Computed effects of substitutions in a nanobody against a DUF2726 domain-containing protein from Alphaproteobacteria

The target is a DUF2726 domain-containing protein, shown here by a sequence that may be one domain of it: MSLPAASAIFEENDVSDTENQIRFVNQAELRAVRPVNKEAVRVLYALDEWIVANQPDWRMSFEVSMGAFIKTSYDLEDRMQKAAFSSYNSKRVDFLLIDRFGHPMLAVEYHGTGHDLSDDAPDRMEVKCLALQRAGIPLVEIPAKASKSNILRMVAERLATGALSPTQPSALP
The binder is a nanobody of 113 residues, whose starting sequence was: QVQLVESGGGLVQPGRSLRLSCAASGYILGFFGIAWYRQAPGKQRELVASIKGPSTTDYADSVKGRFTISRDNGKNTVYLQMNSLKPEDTAVYYCNVQVLDYWGQGTQVTVSS

Predicted starting complex, target first:
Amino acid sequence: MSLPAASAIFEENDVSDTENQIRFVNQAELRAVRPVNKEAVRVLYALDEWIVANQPDWRMSFEVSMGAFIKTSYDLEDRMQKAAFSSYNSKRVDFLLIDRFGHPMLAVEYHGTGHDLSDDAPDRMEVKCLALQRAGIPLVEIPAKASKSNILRMVAERLATGALSPTQPSALP
Amino acid sequence: QVQLVESGGGLVQPGRSLRLSCAASGYILGFFGIAWYRQAPGKQRELVASIKGPSTTDYADSVKGRFTISRDNGKNTVYLQMNSLKPEDTAVYYCNVQVLDYWGQGTQVTVSS
């Protein structure tokens, strides 16, 4: 006995189709979750304190897709640019500090002990670190259980020396 | 190690002006809250002025209207413009990176007739 044609099965389960998406979402059990877990909240508060003490017009974003703030040069026919974008686009940084105009000033990664550490695999971090470096965005990696004073110091030290690298002058006005 | 270097101090007559500078090499001051403190002989160190971000400033009451803190991020320098100097302003002036608790060696300002 034949199965439905492959195209008919695909259309009923095509996740890009809006009517299917509505059907799937309506049938799902959904719940709200914290984008910053309990362990990482300590980093959030330390970063907020740093902003208040040093750059009160800066803002903090959470779980930010790297494709949202790092772009490749536009070229419709450049497959290498497309491949580069695809390599980092869906990767995320745990926190992103931005200035009052929205410029990315510091990316922060928290290497906690929790179940969200799949994004911390060495190969994925290598791509993430390289993309941030090539975009001239400093990165600080906060180890598990770092104290507030250690977090403040690590942020300060990275910013104090990071924008003097040969990749970018200070982005301050 | 990174060090803050204050300069611009000296001996001046009352009513005159001085401009103090705070600089560091290999260290971007523009990201940090920066403060000027002063300490007269036998007195405790006191906050004079502070700057956060590009222009969020605060001043001790004794210097408001006479002193102005500013920064030039292109020169990686924070300034304290001191106008209408009084003998009471005589002190060693120190630059401080507040979050890191880094201090310079200080520069002497002496205001006397």

Binder residues are numbered sequentially along the chain shown, not by an antibody scheme. All structures and effects described here were computed, with each interface scored from a predicted complex; nothing was measured.

The site on the target combines two helical stretches, Trp50 to Asn54 and Ala156 to Ala160, with the loop residues Gln55 to Trp58 and Ala163 to Pro166, and Met105 from a strand. Much of it is nonpolar. In the starting model, the binder's CDR1 covered most of this surface: Phe31 lay against target Trp58, Met105 and Leu159, and Phe32 against target Trp50, Ala156, Leu159 and Ala160. CDR2 met the target's Ala53 to Pro56 segment, partly through a backbone hydrogen bond between Gly53 and target Asn54. In CDR3, Val99 and Leu100 touched target Asn54 and Ala156.

The first round tested Ile28Asn in CDR1, with the starting design as the current lead. Ile28 made a backbone-to-backbone hydrogen bond with target Ala160 and rested its side chain on target Ala163. The substitution was predicted to stabilize the complex, and it was carried forward. Asn28 kept the backbone bond and touched Ala160 instead, while the neighboring Phe31 gained contacts with target Leu164, Ser165 and Pro166. A polar side chain may suit this loop edge better than isoleucine, though the contacts do not prove it.

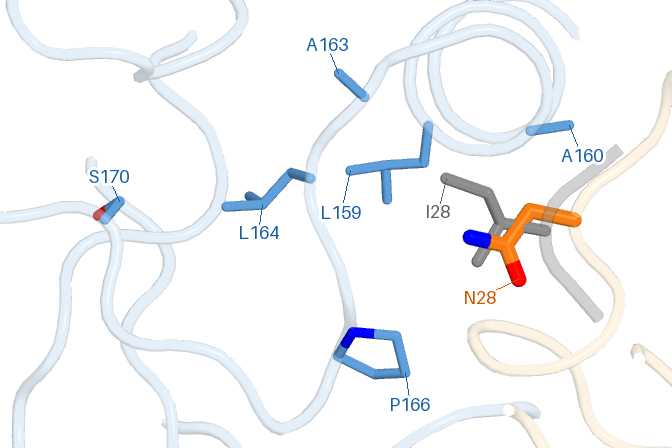
Close-up of Ile28Asn with target residues Leu159, Ala160, Ala163, Leu164, Pro166 and Ser170; the old side chain is gray, the new one orange and the target blue. Only one of the repeated predictions is pictured each time, with dashes for its possible hydrogen bonds; the text counts only contacts that most of the models share.

The next round changed the adjacent aromatic residue, Phe31Gln. Phe31 lay against target Trp58, Met105, Leu159, Leu164, Ser165 and Pro166, and its backbone was hydrogen-bonded to target Gln55. The calculation strongly disfavored the change, and Phe31 was retained. Gln31 still had a hydrogen bond to Gln55 but kept only Trp58 from the nonpolar contacts. The likely reason is that a polar, non-aromatic side chain cannot replace phenylalanine on so greasy a surface.

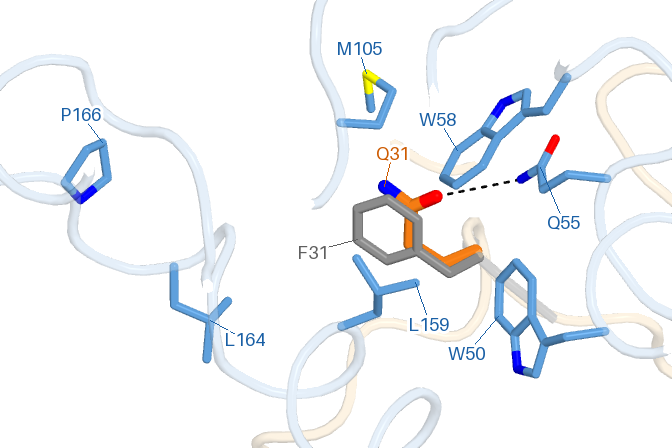
Close-up of Phe31Gln with target residues Trp50, Gln55, Trp58, Met105, Leu159, Leu164 and Pro166.

In CDR2, Gly53Leu was then tried on the current lead. Gly53 has no side chain, and its contribution was the backbone-to-backbone hydrogen bond with target Asn54. The modelled interface deteriorated sharply, so glycine stayed. Leu53 could not be placed with confidence, which suggests that a bulky side chain is hard to accommodate where the loop runs close to the target.

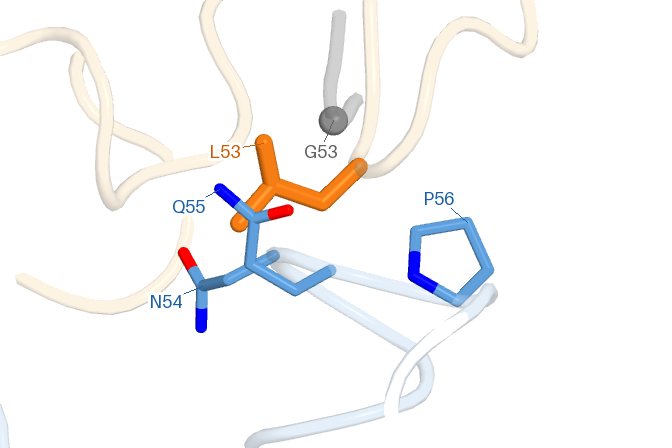
Close-up of Gly53Leu, laid onto the earlier design's pose, with target residues Asn54, Gln55 and Pro56.

Phe32Trp, in CDR1, followed. Phe32 packed against target Trp50, Ala156 and Ala160. The larger aromatic ring was predicted to destabilize the complex by a wide margin, and the current lead was unchanged. Trp32 retained Trp50 and Ala156 and reached Asn54, but lost Ala160; the contacts of Asn28 with Ala160 and of Val99 with Asn54 also disappeared. Tryptophan is probably too large here, displacing its neighbors.

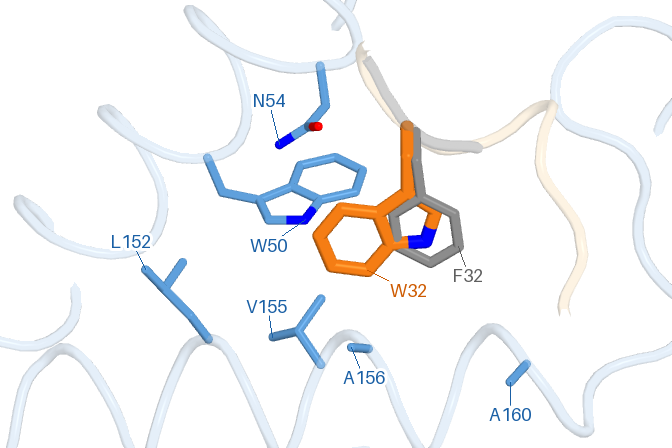
Close-up of Phe32Trp with target residues Trp50, Asn54, Leu152, Val155, Ala156 and Ala160.

A combined round introduced Gly33Gln + Gly53His + Thr56Trp. Gly33 and Gly53 each formed a backbone hydrogen bond to target Asn54, while Thr56 touched target Pro56. Together the substitutions made the modelled interaction much weaker, and none was kept. None of the new side chains had a reliable position. Adding bulk at two glycines may have been costly, but this round cannot divide the blame among the three.

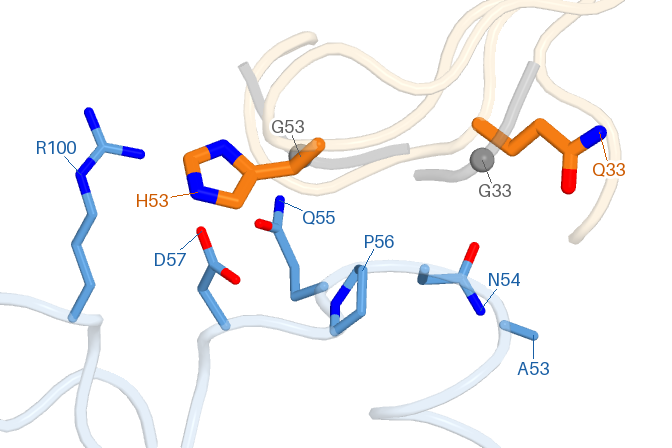
Close-up of Gly53His and Gly33Gln with target residues Ala53, Asn54, Gln55, Pro56, Asp57 and Arg100.

Attention moved to CDR3 with Val99Asp. Val99 made nonpolar contact with target Asn54 and Leu152. The calculation found essentially no difference, and valine remained in the current lead. Asp99 exchanged that packing for a hydrogen bond to Asn54, and Phe32 picked up Leu159. The new polar contact may simply have offset the lost nonpolar one.

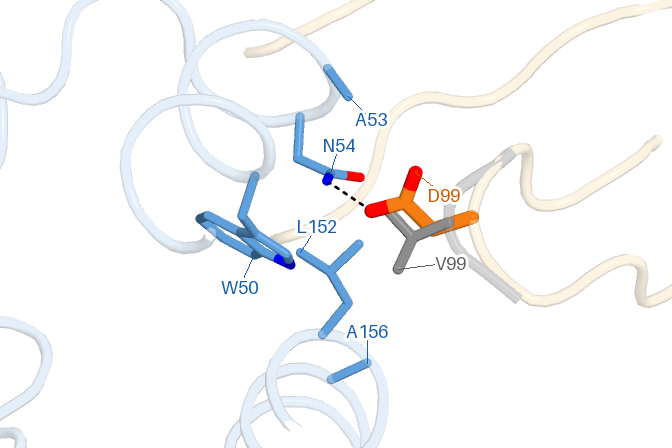
Close-up of Val99Asp with target residues Trp50, Ala53, Asn54, Leu152 and Ala156.

The following round combined Gly33Ala + Lys52Arg + Thr56Tyr. Before it, Gly33 supplied a backbone hydrogen bond to target Asn54, Lys52 lay on target Ala53 and Pro56, and Thr56 touched Pro56. The modelled interface improved, and all three substitutions entered the current lead. Ala33 preserved its backbone bond. Arg52 kept the earlier contacts and added a side-chain hydrogen bond to the backbone of Val52; Tyr56 covered Pro56 and Asp57 and hydrogen-bonded to Asp57. The added polar and aromatic contacts plausibly helped, but the individual contributions were not separated.

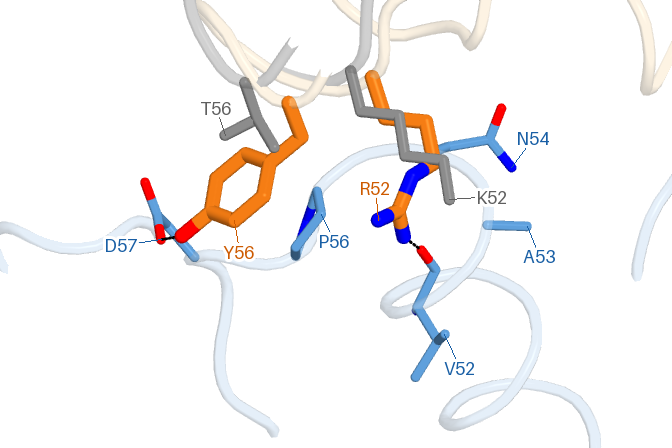
Close-up of Lys52Arg and Thr56Tyr with target residues Val52, Ala53, Asn54, Pro56 and Asp57.

Another combination, Gly30Leu + Gly53Phe + Leu100Ser, spanned all three loops. Gly30 gave a backbone hydrogen bond to target Gln55, Gly53 its bond to Asn54, and Leu100 a nonpolar contact with Ala156. The set was predicted to destabilize the complex severely, and the current lead stood. The model settled on no dependable placement for any of the three. Bulk at Gly53 is a plausible contributor, given the leucine result, but the effects of the other two changes remain unresolved.

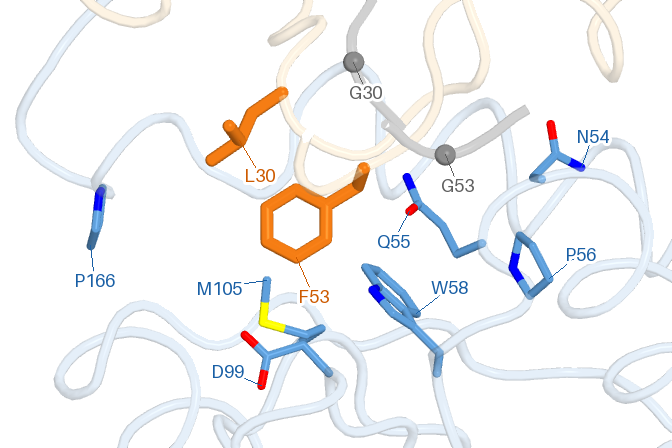
Close-up of Gly53Phe and Gly30Leu with target residues Asn54, Gln55, Pro56, Trp58, Asp99, Met105 and Pro166.

Gly53Gln examined the same CDR2 glycine alone, with its backbone bond to target Asn54 again at stake. The calculation disfavored it heavily, and Gly53 was kept. Gln53 had no well-defined position. Since polar glutamine and nonpolar leucine both fared badly as single changes, size seems a likelier problem than polarity.

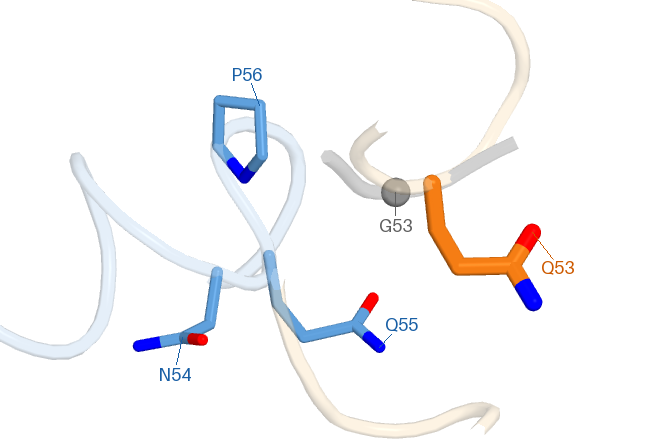
Close-up of Gly53Gln with target residues Asn54, Gln55 and Pro56.

Three CDR1 aromatics were replaced at once in Tyr27His + Phe31Gly + Phe32Leu. Tyr27 touched target Ala160; Phe31 spanned Trp58, Met105, Leu159, Leu164, Ser165 and Pro166; Phe32 covered Trp50, Ala156, Leu159 and Ala160. The modelled interaction became far weaker, and all three aromatics were retained. The replacements lacked trustworthy poses. Loss of aromatic surface is the probable cause, although the separate shares are unknown.

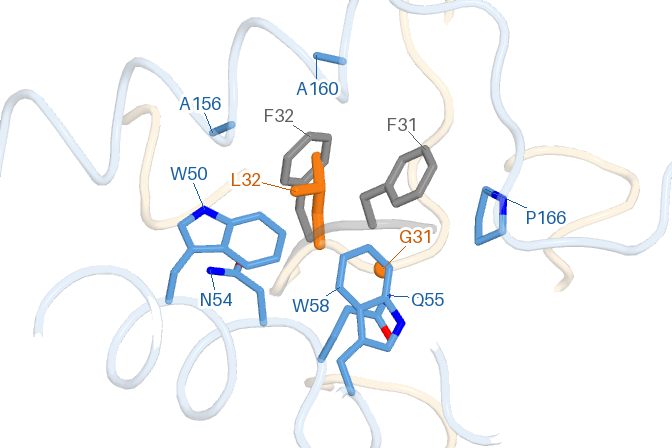
Close-up of Phe31Gly and Phe32Leu, laid onto the earlier design's pose, with target residues Trp50, Asn54, Gln55, Trp58, Ala156, Ala160 and Pro166.

Tyr27Gly + Tyr56Leu + Leu100Val again touched all three loops. Tyr27 rested on target Ala160, Tyr56 on Pro56 and Asp57 with a hydrogen bond to the latter, and Leu100 on Ala156. The interface was predicted to be much worse, leaving the current lead in place. Gly27 and Leu56 had only marginal contact, whereas Val100 still met Ala156. Asn28 also lost a hydrogen bond to the backbone of Leu164, and Phe31 lost Leu164 and Ser165. The shrinkage of both tyrosines may explain much of this, but no single change can be held responsible.

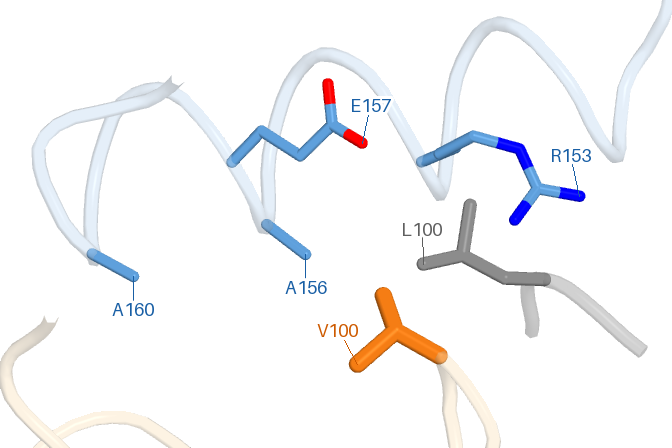
Close-up of Leu100Val with target residues Arg153, Ala156, Glu157 and Ala160.

Pro54Glu tested a CDR2 residue that made only slight contact with target Asp57. The computed outcome was practically level, so proline stayed. Glu54 formed a salt bridge with target Arg100, as their opposite charges allow, yet this brought no clear predicted gain; the contacts do not show why.

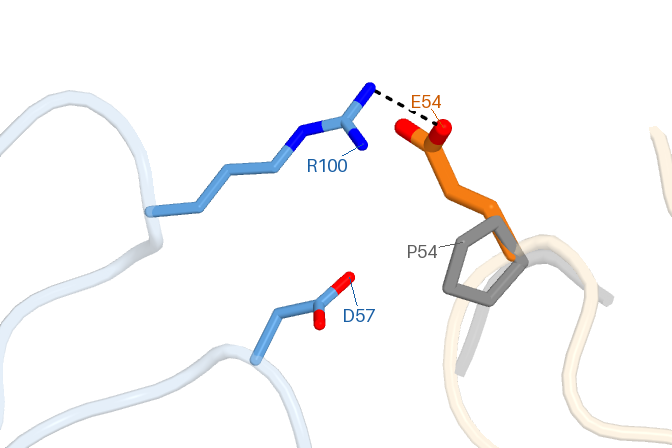
Close-up of Pro54Glu with target residues Asp57 and Arg100.

Ala33Val returned to CDR1, where Ala33 held a backbone hydrogen bond to target Asn54. This small enlargement was predicted to destabilize the complex strongly, and alanine was retained. Val33 was not confidently positioned, perhaps because there is little room beyond alanine.

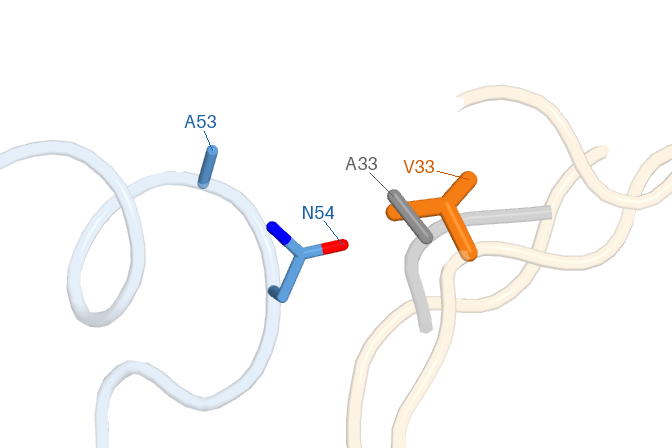
Close-up of Ala33Val with target residues Ala53 and Asn54.

Pro54Thr revisited the position with the faint Asp57 contact. The calculation barely distinguished it from the current lead, which kept proline. Thr54 made no lasting contact with the target, consistent with a position that contributes little.

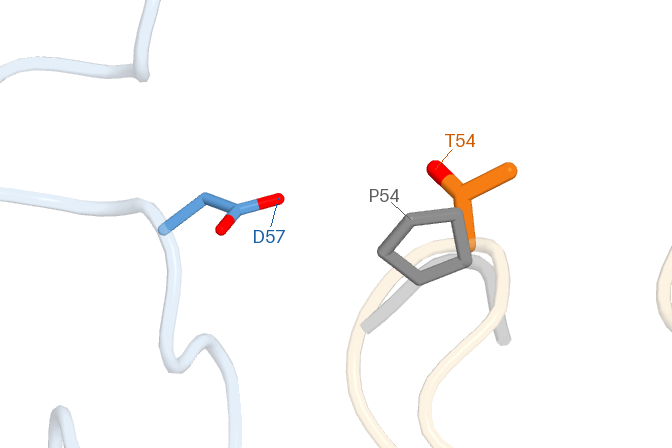
Close-up of Pro54Thr with target residue Asp57.

The last round was Val99Pro in CDR3, where Val99 now packed on target Ala156. The substitution was favored by the calculation and became part of the lead. Pro99 touched both Asn54 and Ala156; nearby, Asn28 gained Ser165, Ala33 gained Asn54 and Leu100 gained Glu157. A compact nonpolar residue appears to suit this spot, and proline's rigidity may help, though that was not tested.

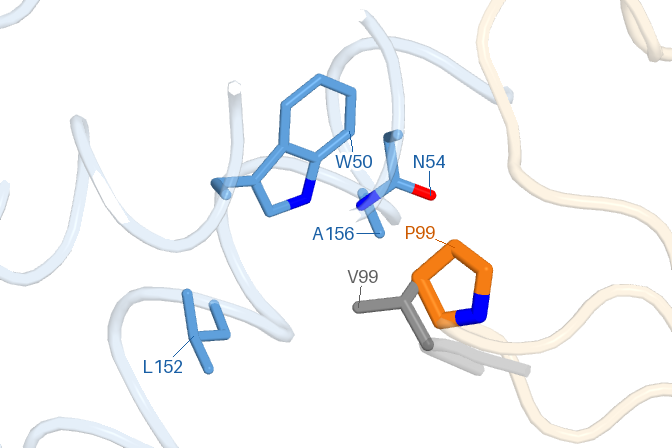
Close-up of Val99Pro with target residues Trp50, Asn54, Leu152 and Ala156.

The overall best design was therefore the one carrying Ile28Asn, Gly33Ala, Lys52Arg, Thr56Tyr and Val99Pro, with a large predicted improvement over the start and a confidently modelled interface. Its sequence is: QVQLVESGGGLVQPGRSLRLSCAASGYNLGFFAIAWYRQAPGKQRELVASIRGPSYTDYADSVKGRFTISRDNGKNTVYLQMNSLKPEDTAVYYCNVQPLDYWGQGTQVTVSS

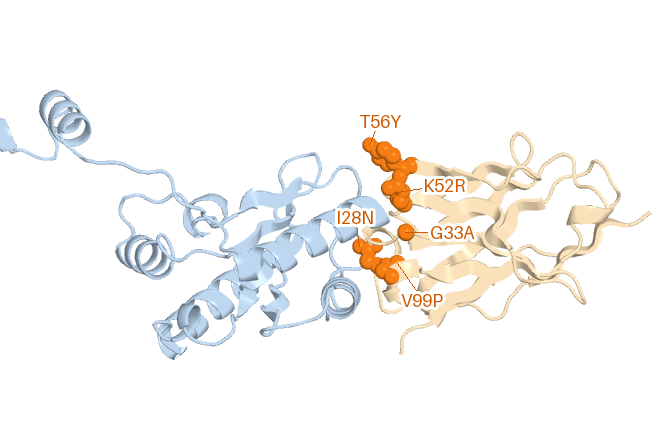
The whole final complex, with the target in pale blue, the binder in pale orange, and side chains that differ from the start as orange spheres.

Taken together, the predictions favor a binder that presents an aromatic CDR1 to the target's nonpolar surface. Phe31 should stay aromatic: glutamine failed there alone. Phe32 appears best as phenylalanine, since tryptophan failed alone and leucine failed within a combination. Tyr27 is worth keeping, though its replacements were only tried alongside others. Asn28 suits the loop edge, where in the final model its side chain hydrogen-bonds to the backbone of target Ala163, Leu164 and Ser165.

Next to target Asn54, small residues are preferred. Gly53 should remain glycine, and position 33 should go no larger than alanine. In CDR2, Arg52 and Tyr56 are reasonable choices for reaching target Val52, Pro56 and Asp57, but their benefit was seen only jointly with Gly33Ala. Position 54 has little influence, even when a salt bridge forms. In CDR3, position 99 favors proline, with valine and aspartate about equal behind it, and Leu100 is a sensible nonpolar contact whose own importance was never isolated. The main things to avoid are bulk at positions 33 and 53 and the loss of aromatic surface at Phe31. Whether any of these designs binds in reality remains unknown.